Fitting a minibinder to a DUF2383 domain-containing protein

A surface that mixes greasy and charged side chains poses two problems at once: a binder has to cover the nonpolar groups while leaving each charge with water or a polar partner. The target here, a DUF2383 domain-containing protein from Rhodanobacteraceae, offered such a site, largely helical, with valine, leucine and methionine alongside carboxylates and arginines. All structures and binding outcomes described here were computed, and none was measured.

Target sequence: MALATQPLYNALIRRSIDLQRLCQLAAQQVVEPGLRVVLLENAAALELFVLDLQMELSARGGRPATTGRWRGPLQRRLASWWARGMPLKDTQWIRLLSRREAVLVRHFEEAMALAPIDTAQCLRRLASRLQAIHLDMGMLAGVPH

Starting binder sequence: MTREEELDELYRKYARPMRKKREYARRIELGDDPDEAARELARYSPLSQRLARAIEEVRREAA

This is the structural model for those sequences.
Amino acid sequence: MALATQPLYNALIRRSIDLQRLCQLAAQQVVEPGLRVVLLENAAALELFVLDLQMELSARGGRPATTGRWRGPLQRRLASWWARGMPLKDTQWIRLLSRREAVLVRHFEEAMALAPIDTAQCLRRLASRLQAIHLDMGMLAGVPH
Amino acid sequence: MTREEELDELYRKYARPMRKKREYARRIELGDDPDEAARELARYSPLSQRLARAIEEVRREAA
């Protein structure tokens, strides 16, 4: 059980960590103070989502990933953006997050198609929460992409 | 009221229903009083949807 499901869960966990950190960065960068509050709430929801994914793998005897896929290089790239003064507008941040959420939903769907039935059912429940977060972000963006 | 002030007010009003919606959705998944959580989710979902549409309309009109 754990060995068969561990790569599937950890691929999703690492991508979810990346999205959560991107949302935290967006919250730091947006100009509108109210939008910052909304994005911080979104980042907190994603943090719980990551924890729930990690707990599910642990319950199955696996070792959950604790870091994302873009360790040092992503952090250096983000710092470089800041130094060069190349900020995204608030609407561009919203659209970027919405696109990255859609990519993650697709990864969940692909993992469900490859997983054993009990794992796929668990992933489907978690994907429903992610889809709800994505729906909200899409409404803020004006049109789902 | 300026557009910036209007957007800020709408975003702040949006944050709480959004958080509550997500809190109750997670409780349903975990089986934590799921019937009550479902009723609360149904209460907050339309409010958050209306606020999100209002935000988009203000941003679109100003663009």

The binder's first helix ran past target Gly34, Val38 and Glu41 toward Arg129, while its second helix met target Met139, Leu140 and Thr91. Each trial made one edit to the working design, meaning the best design so far, and only an improvement was carried forward.

The p.Ser48Ala variant was expected to bind about as well as the starting design. Neither serine nor alanine held a steady target contact from this position in the second helix, so the hydroxyl apparently mattered little in this setting. Serine stayed.

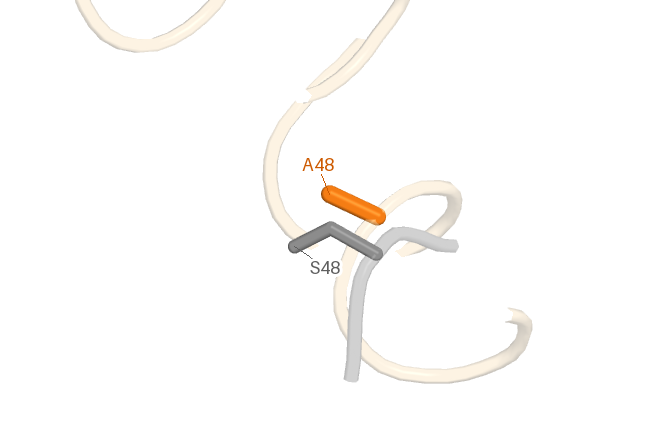
The p.Ser48Ala edit, with the old side chain gray and the new one orange; target residues, blue in close-ups, are too distant to appear here. Only one of the repeated predictions is pictured each time, with dashes for its possible hydrogen bonds; the text follows the consensus of the predictions, so the two can differ.

After p.Tyr11Arg, the binder was predicted to bind far more loosely. Tyr11, in the first helix, had rested against target Glu32, Gly34, Leu35 and Val38, whereas the arginine variant could not be placed reliably. A flat ring can lie close to a helix where glycine leaves room, and a flexible, charged chain was probably a poor substitute.

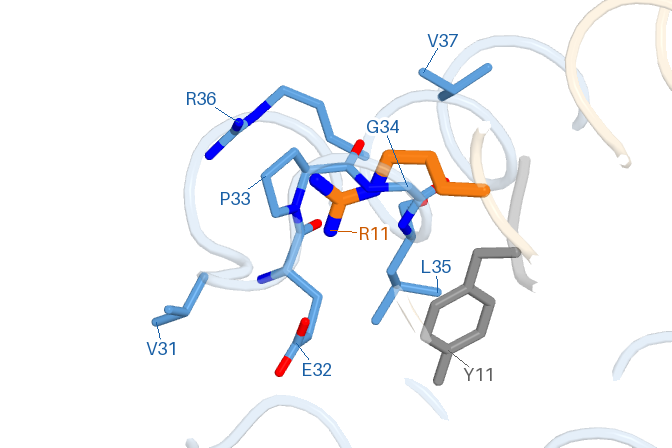
The p.Tyr11Arg variant overlaid on the earlier pose, near target Glu32, Gly34 and Leu35.

Within the binder, p.Tyr11Asp sharply decreased predicted affinity. The same ring was lost, and again no dependable complex emerged. Since both charges fared badly, the likely need was for a broad, uncharged surface against target Leu35 and Val38.

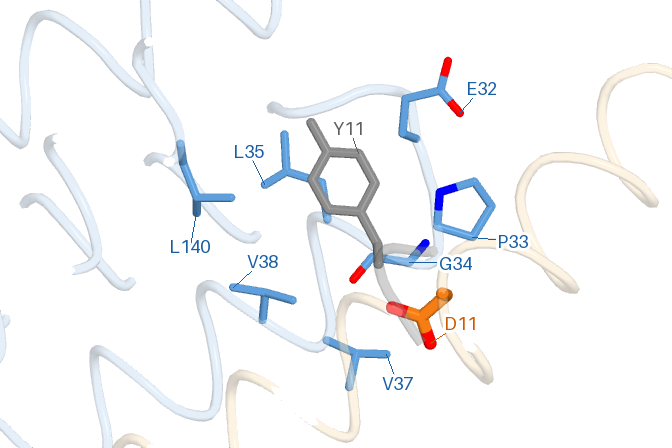
The p.Tyr11Asp variant on the earlier pose, with target Glu32, Gly34, Leu35 and Val38.

With p.Leu7Val, the modelled interaction was strongly disfavoured. Leu7 of the first helix had only grazed target Glu32, yet the valine variant had no convincing binding position. That faint contact did not explain the loss, although valine's branching near the backbone generally suits helices less well.

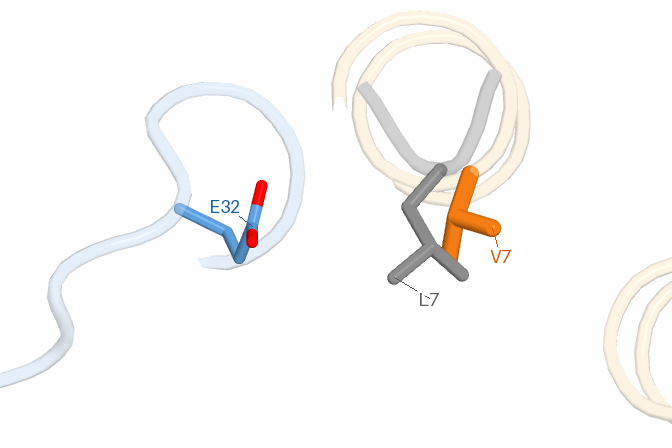
The p.Leu7Val variant superimposed on the earlier pose beside target Glu32.

The p.Arg59Val variant was compared with the working design, and its predicted binding was judged far better. Arg59, in the second helix, had leaned on target Thr91, which valine only brushed. Elsewhere, binder Tyr14 gained contact with target Asp136, and binder Met18 with Asn42 and Asp136, while some packing on target Arg129, Leu140 and Gly142 disappeared. The smaller side chain may have let the middle of the first helix settle more closely. This variant became the working design.

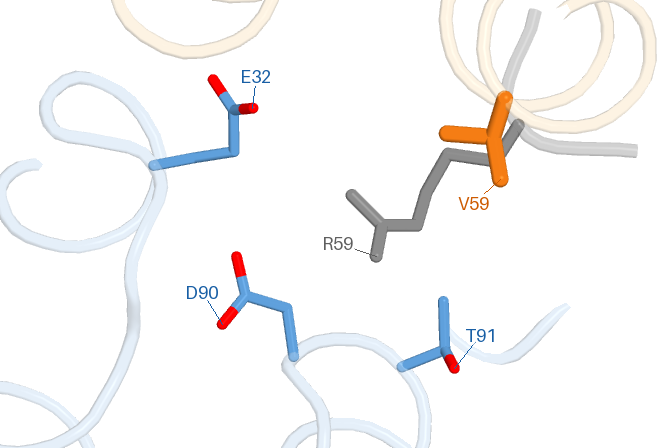
The p.Arg59Val edit with target Glu32, Asp90 and Thr91.

The p.Glu29Gly variant was expected to bind much less tightly than this new working design. Glu29 of the first helix had formed a salt bridge with target Arg129, and with glycine the binder's placement became uncertain. Either the missing charge or the more flexible backbone could have been responsible.

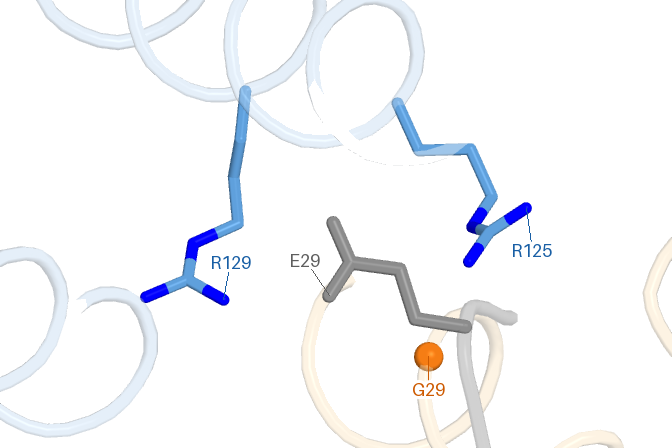
The p.Glu29Gly variant laid over the earlier pose, with target Arg125 and Arg129.

After p.Glu29Leu, predicted binding was also far looser, with no trustworthy arrangement of the complex. Leucine favours helices but cannot form the bridge to target Arg129, so the two edits together pointed to the carboxylate as the important feature.

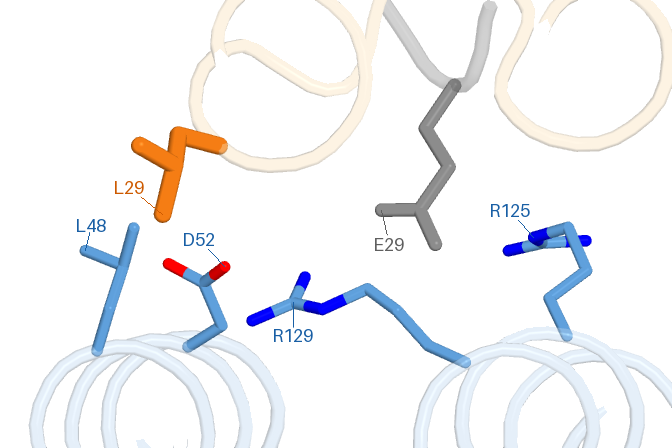
The p.Glu29Leu variant on the earlier pose, among target Leu48, Asp52, Arg125 and Arg129.

The binder edit p.Tyr14Glu greatly decreased computed affinity. From the first helix, Tyr14 had touched target Val38, Asp136 and Leu140 and hydrogen-bonded to the Asp136 backbone. The glutamate variant found no reliable fit, plausibly because it brought a negative charge to nonpolar groups and another carboxylate.

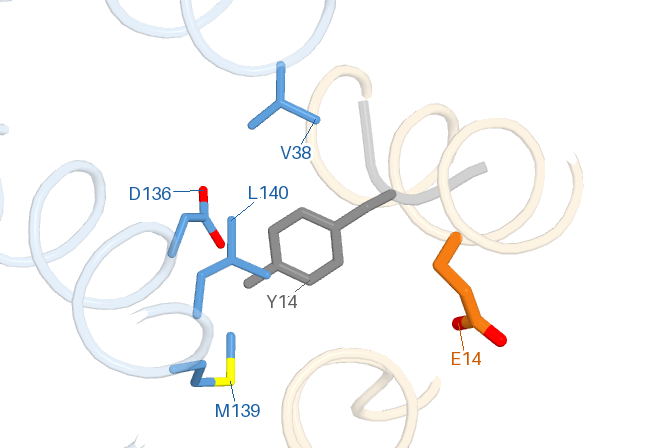
The p.Tyr14Glu variant overlaid on the earlier pose, with target Val38, Asp136, Met139 and Leu140.

With p.Arg22His, interaction was predicted to be heavily disfavoured. Arg22 of the first helix had combined a hydrogen bond to target Asn42, a salt bridge to Asp136 and packing against Ala45 and Ile133. Histidine left the binding geometry unresolved. Shorter and mostly neutral, it probably could not span these partners.

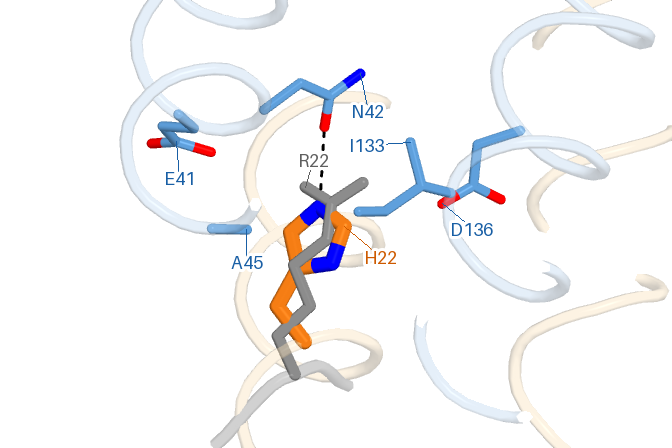
The p.Arg22His edit among target Asn42, Ala45, Ile133 and Asp136.

The p.Ser48Ala edit was assessed again, now alongside Val59, and its computed binding was judged far worse. Serine lightly touched target Asp136 and Met139 here, while alanine kept no steady contact. The binder shifted, its Tyr14 losing both packing and hydrogen bond to target Asp136, and its Met18 leaving target Asn42. An edit tolerated in one background had become costly in another.

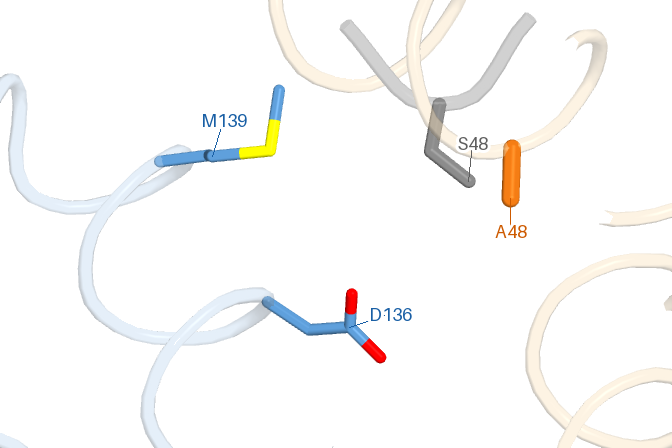
The p.Ser48Ala edit beside target Asp136 and Met139.

The p.Tyr14Phe variant was expected to bind far less tightly than the working design. It kept the ring but could not be positioned with confidence. Because only the hydroxyl was removed, the hydrogen bond to the backbone of target Asp136 seemed important, and neither phenylalanine nor glutamate supplied such a group on a ring.

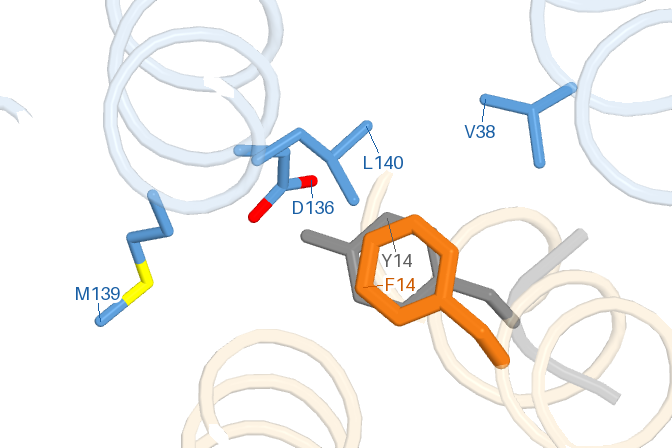
The p.Tyr14Phe edit with target Val38, Asp136, Met139 and Leu140.

After p.Arg19Gly, the modelled binder held on much more loosely. Arg19 had lain against target Glu41, and the glycine variant had no well-defined placement. Losing the side chain may have both removed packing and loosened the first helix.

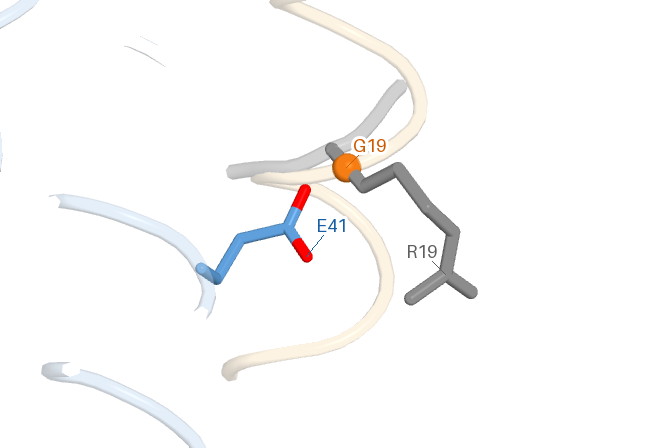
The p.Arg19Gly variant superimposed on the earlier pose near target Glu41.

Within the binder, p.Glu56Arg increased predicted affinity. Glutamate had made no lasting contact from the second helix, but arginine hydrogen-bonded to the backbone of target Met139 and lay against Leu140, which binder Ile55 also touched again. These target residues sit near a helix's C-terminal end, where exposed carbonyl oxygens plausibly suited a long, positive hydrogen-bond donor. Arg56 joined Val59 in the working design.

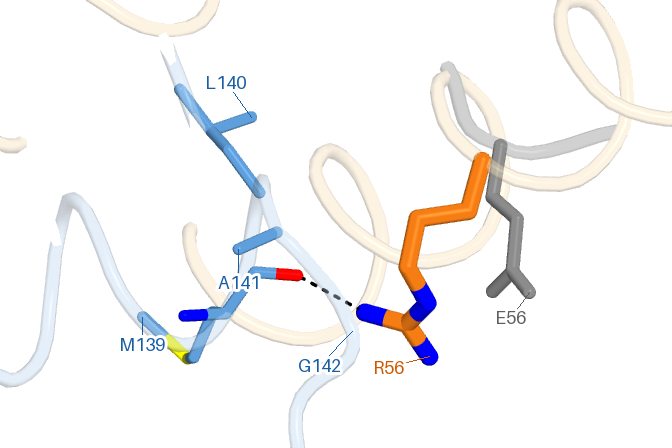
The p.Glu56Arg edit with target Met139, Leu140, Ala141 and Gly142.

With p.Tyr44Arg, the computed interaction was strongly disfavoured. Tyr44 of the second helix had no persistent target contact, yet its replacement left the complex uncertain. The contacts offered no explanation, though the ring might have supported the binder's own fold.

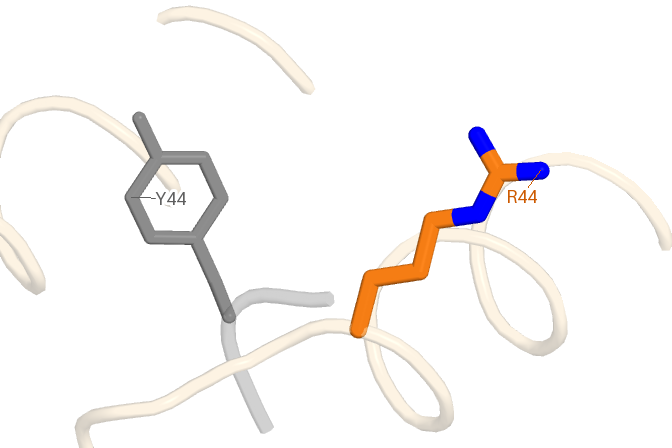
The p.Tyr44Arg variant on the earlier pose, with no target residue near enough to draw.

The p.Lys21Met variant was set against the working design, and its predicted binding was judged far worse. Lys21 of the first helix had formed a salt bridge with target Asp136, whereas methionine found no steady partner. Binder Arg22 also lost a hydrogen bond to the target Glu41 backbone, although binder Tyr14 gained target Met139. Methionine has similar bulk, so charge was probably what counted.

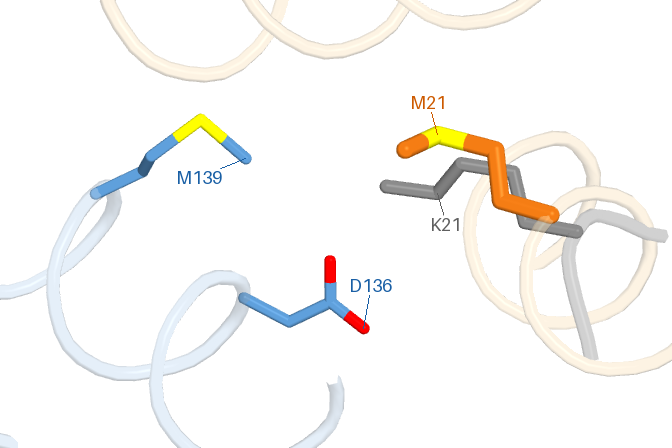
The p.Lys21Met edit near target Asp136 and Met139.

The p.Glu4Ser variant was expected to bind about as well as the working design. Glu4, early in the first helix, had sat near the like charge of target Glu32, which serine merely skimmed. Binder Asp8 also ceased to lie close to that charge. These repulsions apparently cost little, and the edit was not kept.

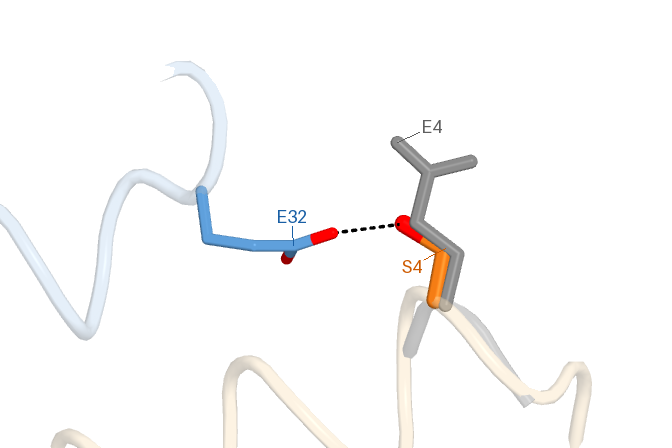
The p.Glu4Ser edit beside target Glu32.

After p.Arg19Lys, the binder was predicted to bind much as before. Lysine preserved the packing against target Glu41, and binder Arg22 gained a salt bridge to that residue. Unlike glycine, another long, positive side chain seemed sufficient, but without an improvement Arg19 stayed.

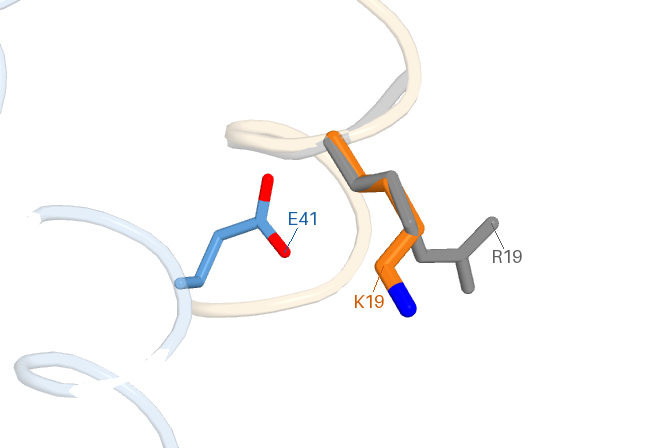
The p.Arg19Lys edit beside target Glu41.

Within the binder carrying Val59 and Arg56, p.Ser48Ala decreased predicted affinity. Alanine kept serine's slight touch on target Met139 but not on Asp136. Binder Tyr11 and Ala15 lost target Val38, and binder Arg19 lost target Glu41, despite new contacts with target Arg125, Ile133 and Met139. Serine may have helped seat the binder once it lay within reach of the target.

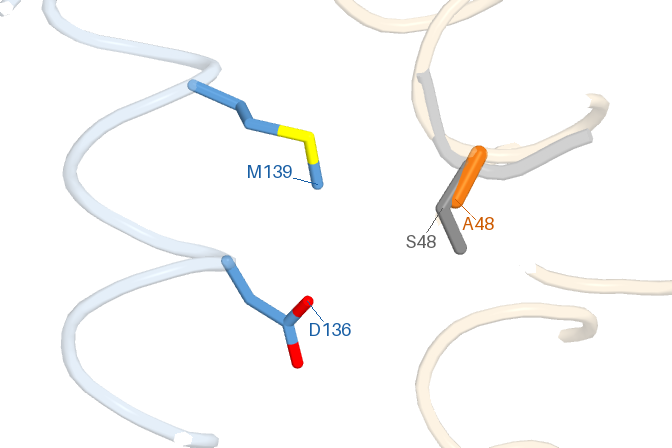
The p.Ser48Ala edit with target Asp136 and Met139.

With p.Ala52Phe, the modelled interaction was greatly disfavoured. Ala52 of the second helix had touched only target Met139, while phenylalanine also reached Val38, Asp136 and Leu140. However, binder Leu7 and Tyr11 lost target Glu32, and binder Arg12 lost target Gly34. The ring probably acted as a wedge, gaining local contact at the first helix's expense.

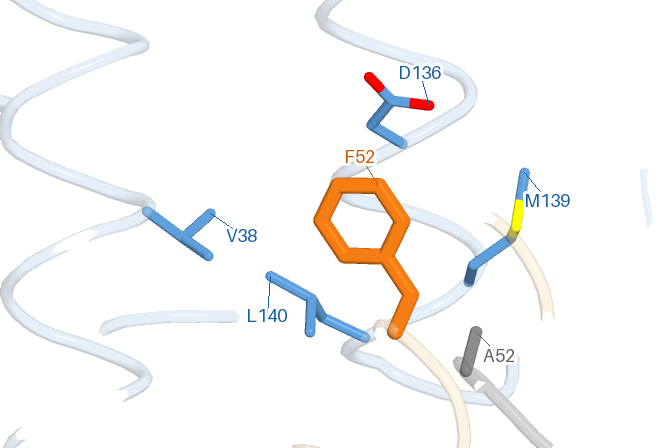
The p.Ala52Phe edit among target Val38, Asp136, Met139 and Leu140.

The best design overall carried p.Arg59Val and p.Glu56Arg. It was predicted to bind far better than the start, with a confidently modelled interface.

Final binder sequence: MTREEELDELYRKYARPMRKKREYARRIELGDDPDEAARELARYSPLSQRLARAIREVVREAA

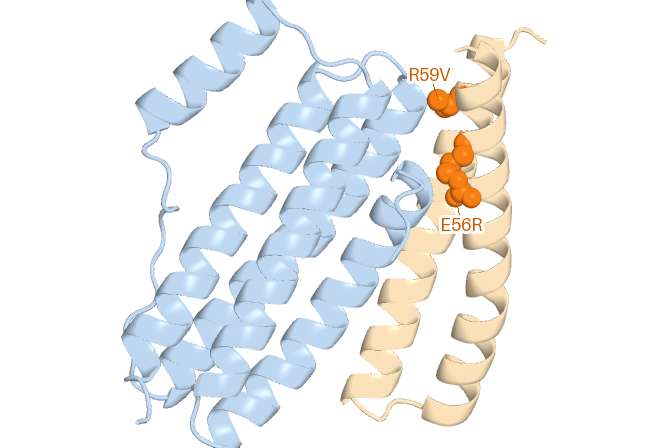
The whole final complex, with the target pale blue, the binder pale orange and the changed side chains, Arg56 and Val59, as orange spheres.

The predictions favoured a first helix with tyrosine at binder position 11, covering target Gly34, Leu35 and Val38, and another at 14, its hydroxyl reaching the target Asp136 backbone. They also favoured complementary charges, with binder Lys21 and Arg22 facing target Asp136 and binder Glu29 facing target Arg125 or Arg129. Either arginine or lysine served at binder position 19, against target Glu41.

On the binder's second helix, they favoured serine at 48, a small residue at 52, arginine at 56 for the target Met139 backbone, and valine over arginine at 59. They argued against removing the salt bridges to Asp136 and the target arginines, putting charges in place of the interface tyrosines, introducing glycine at 19 or 29, adding an aromatic ring at 52, and assuming that binder Leu7 or Tyr44 could be freely replaced because it made little or no contact with the target.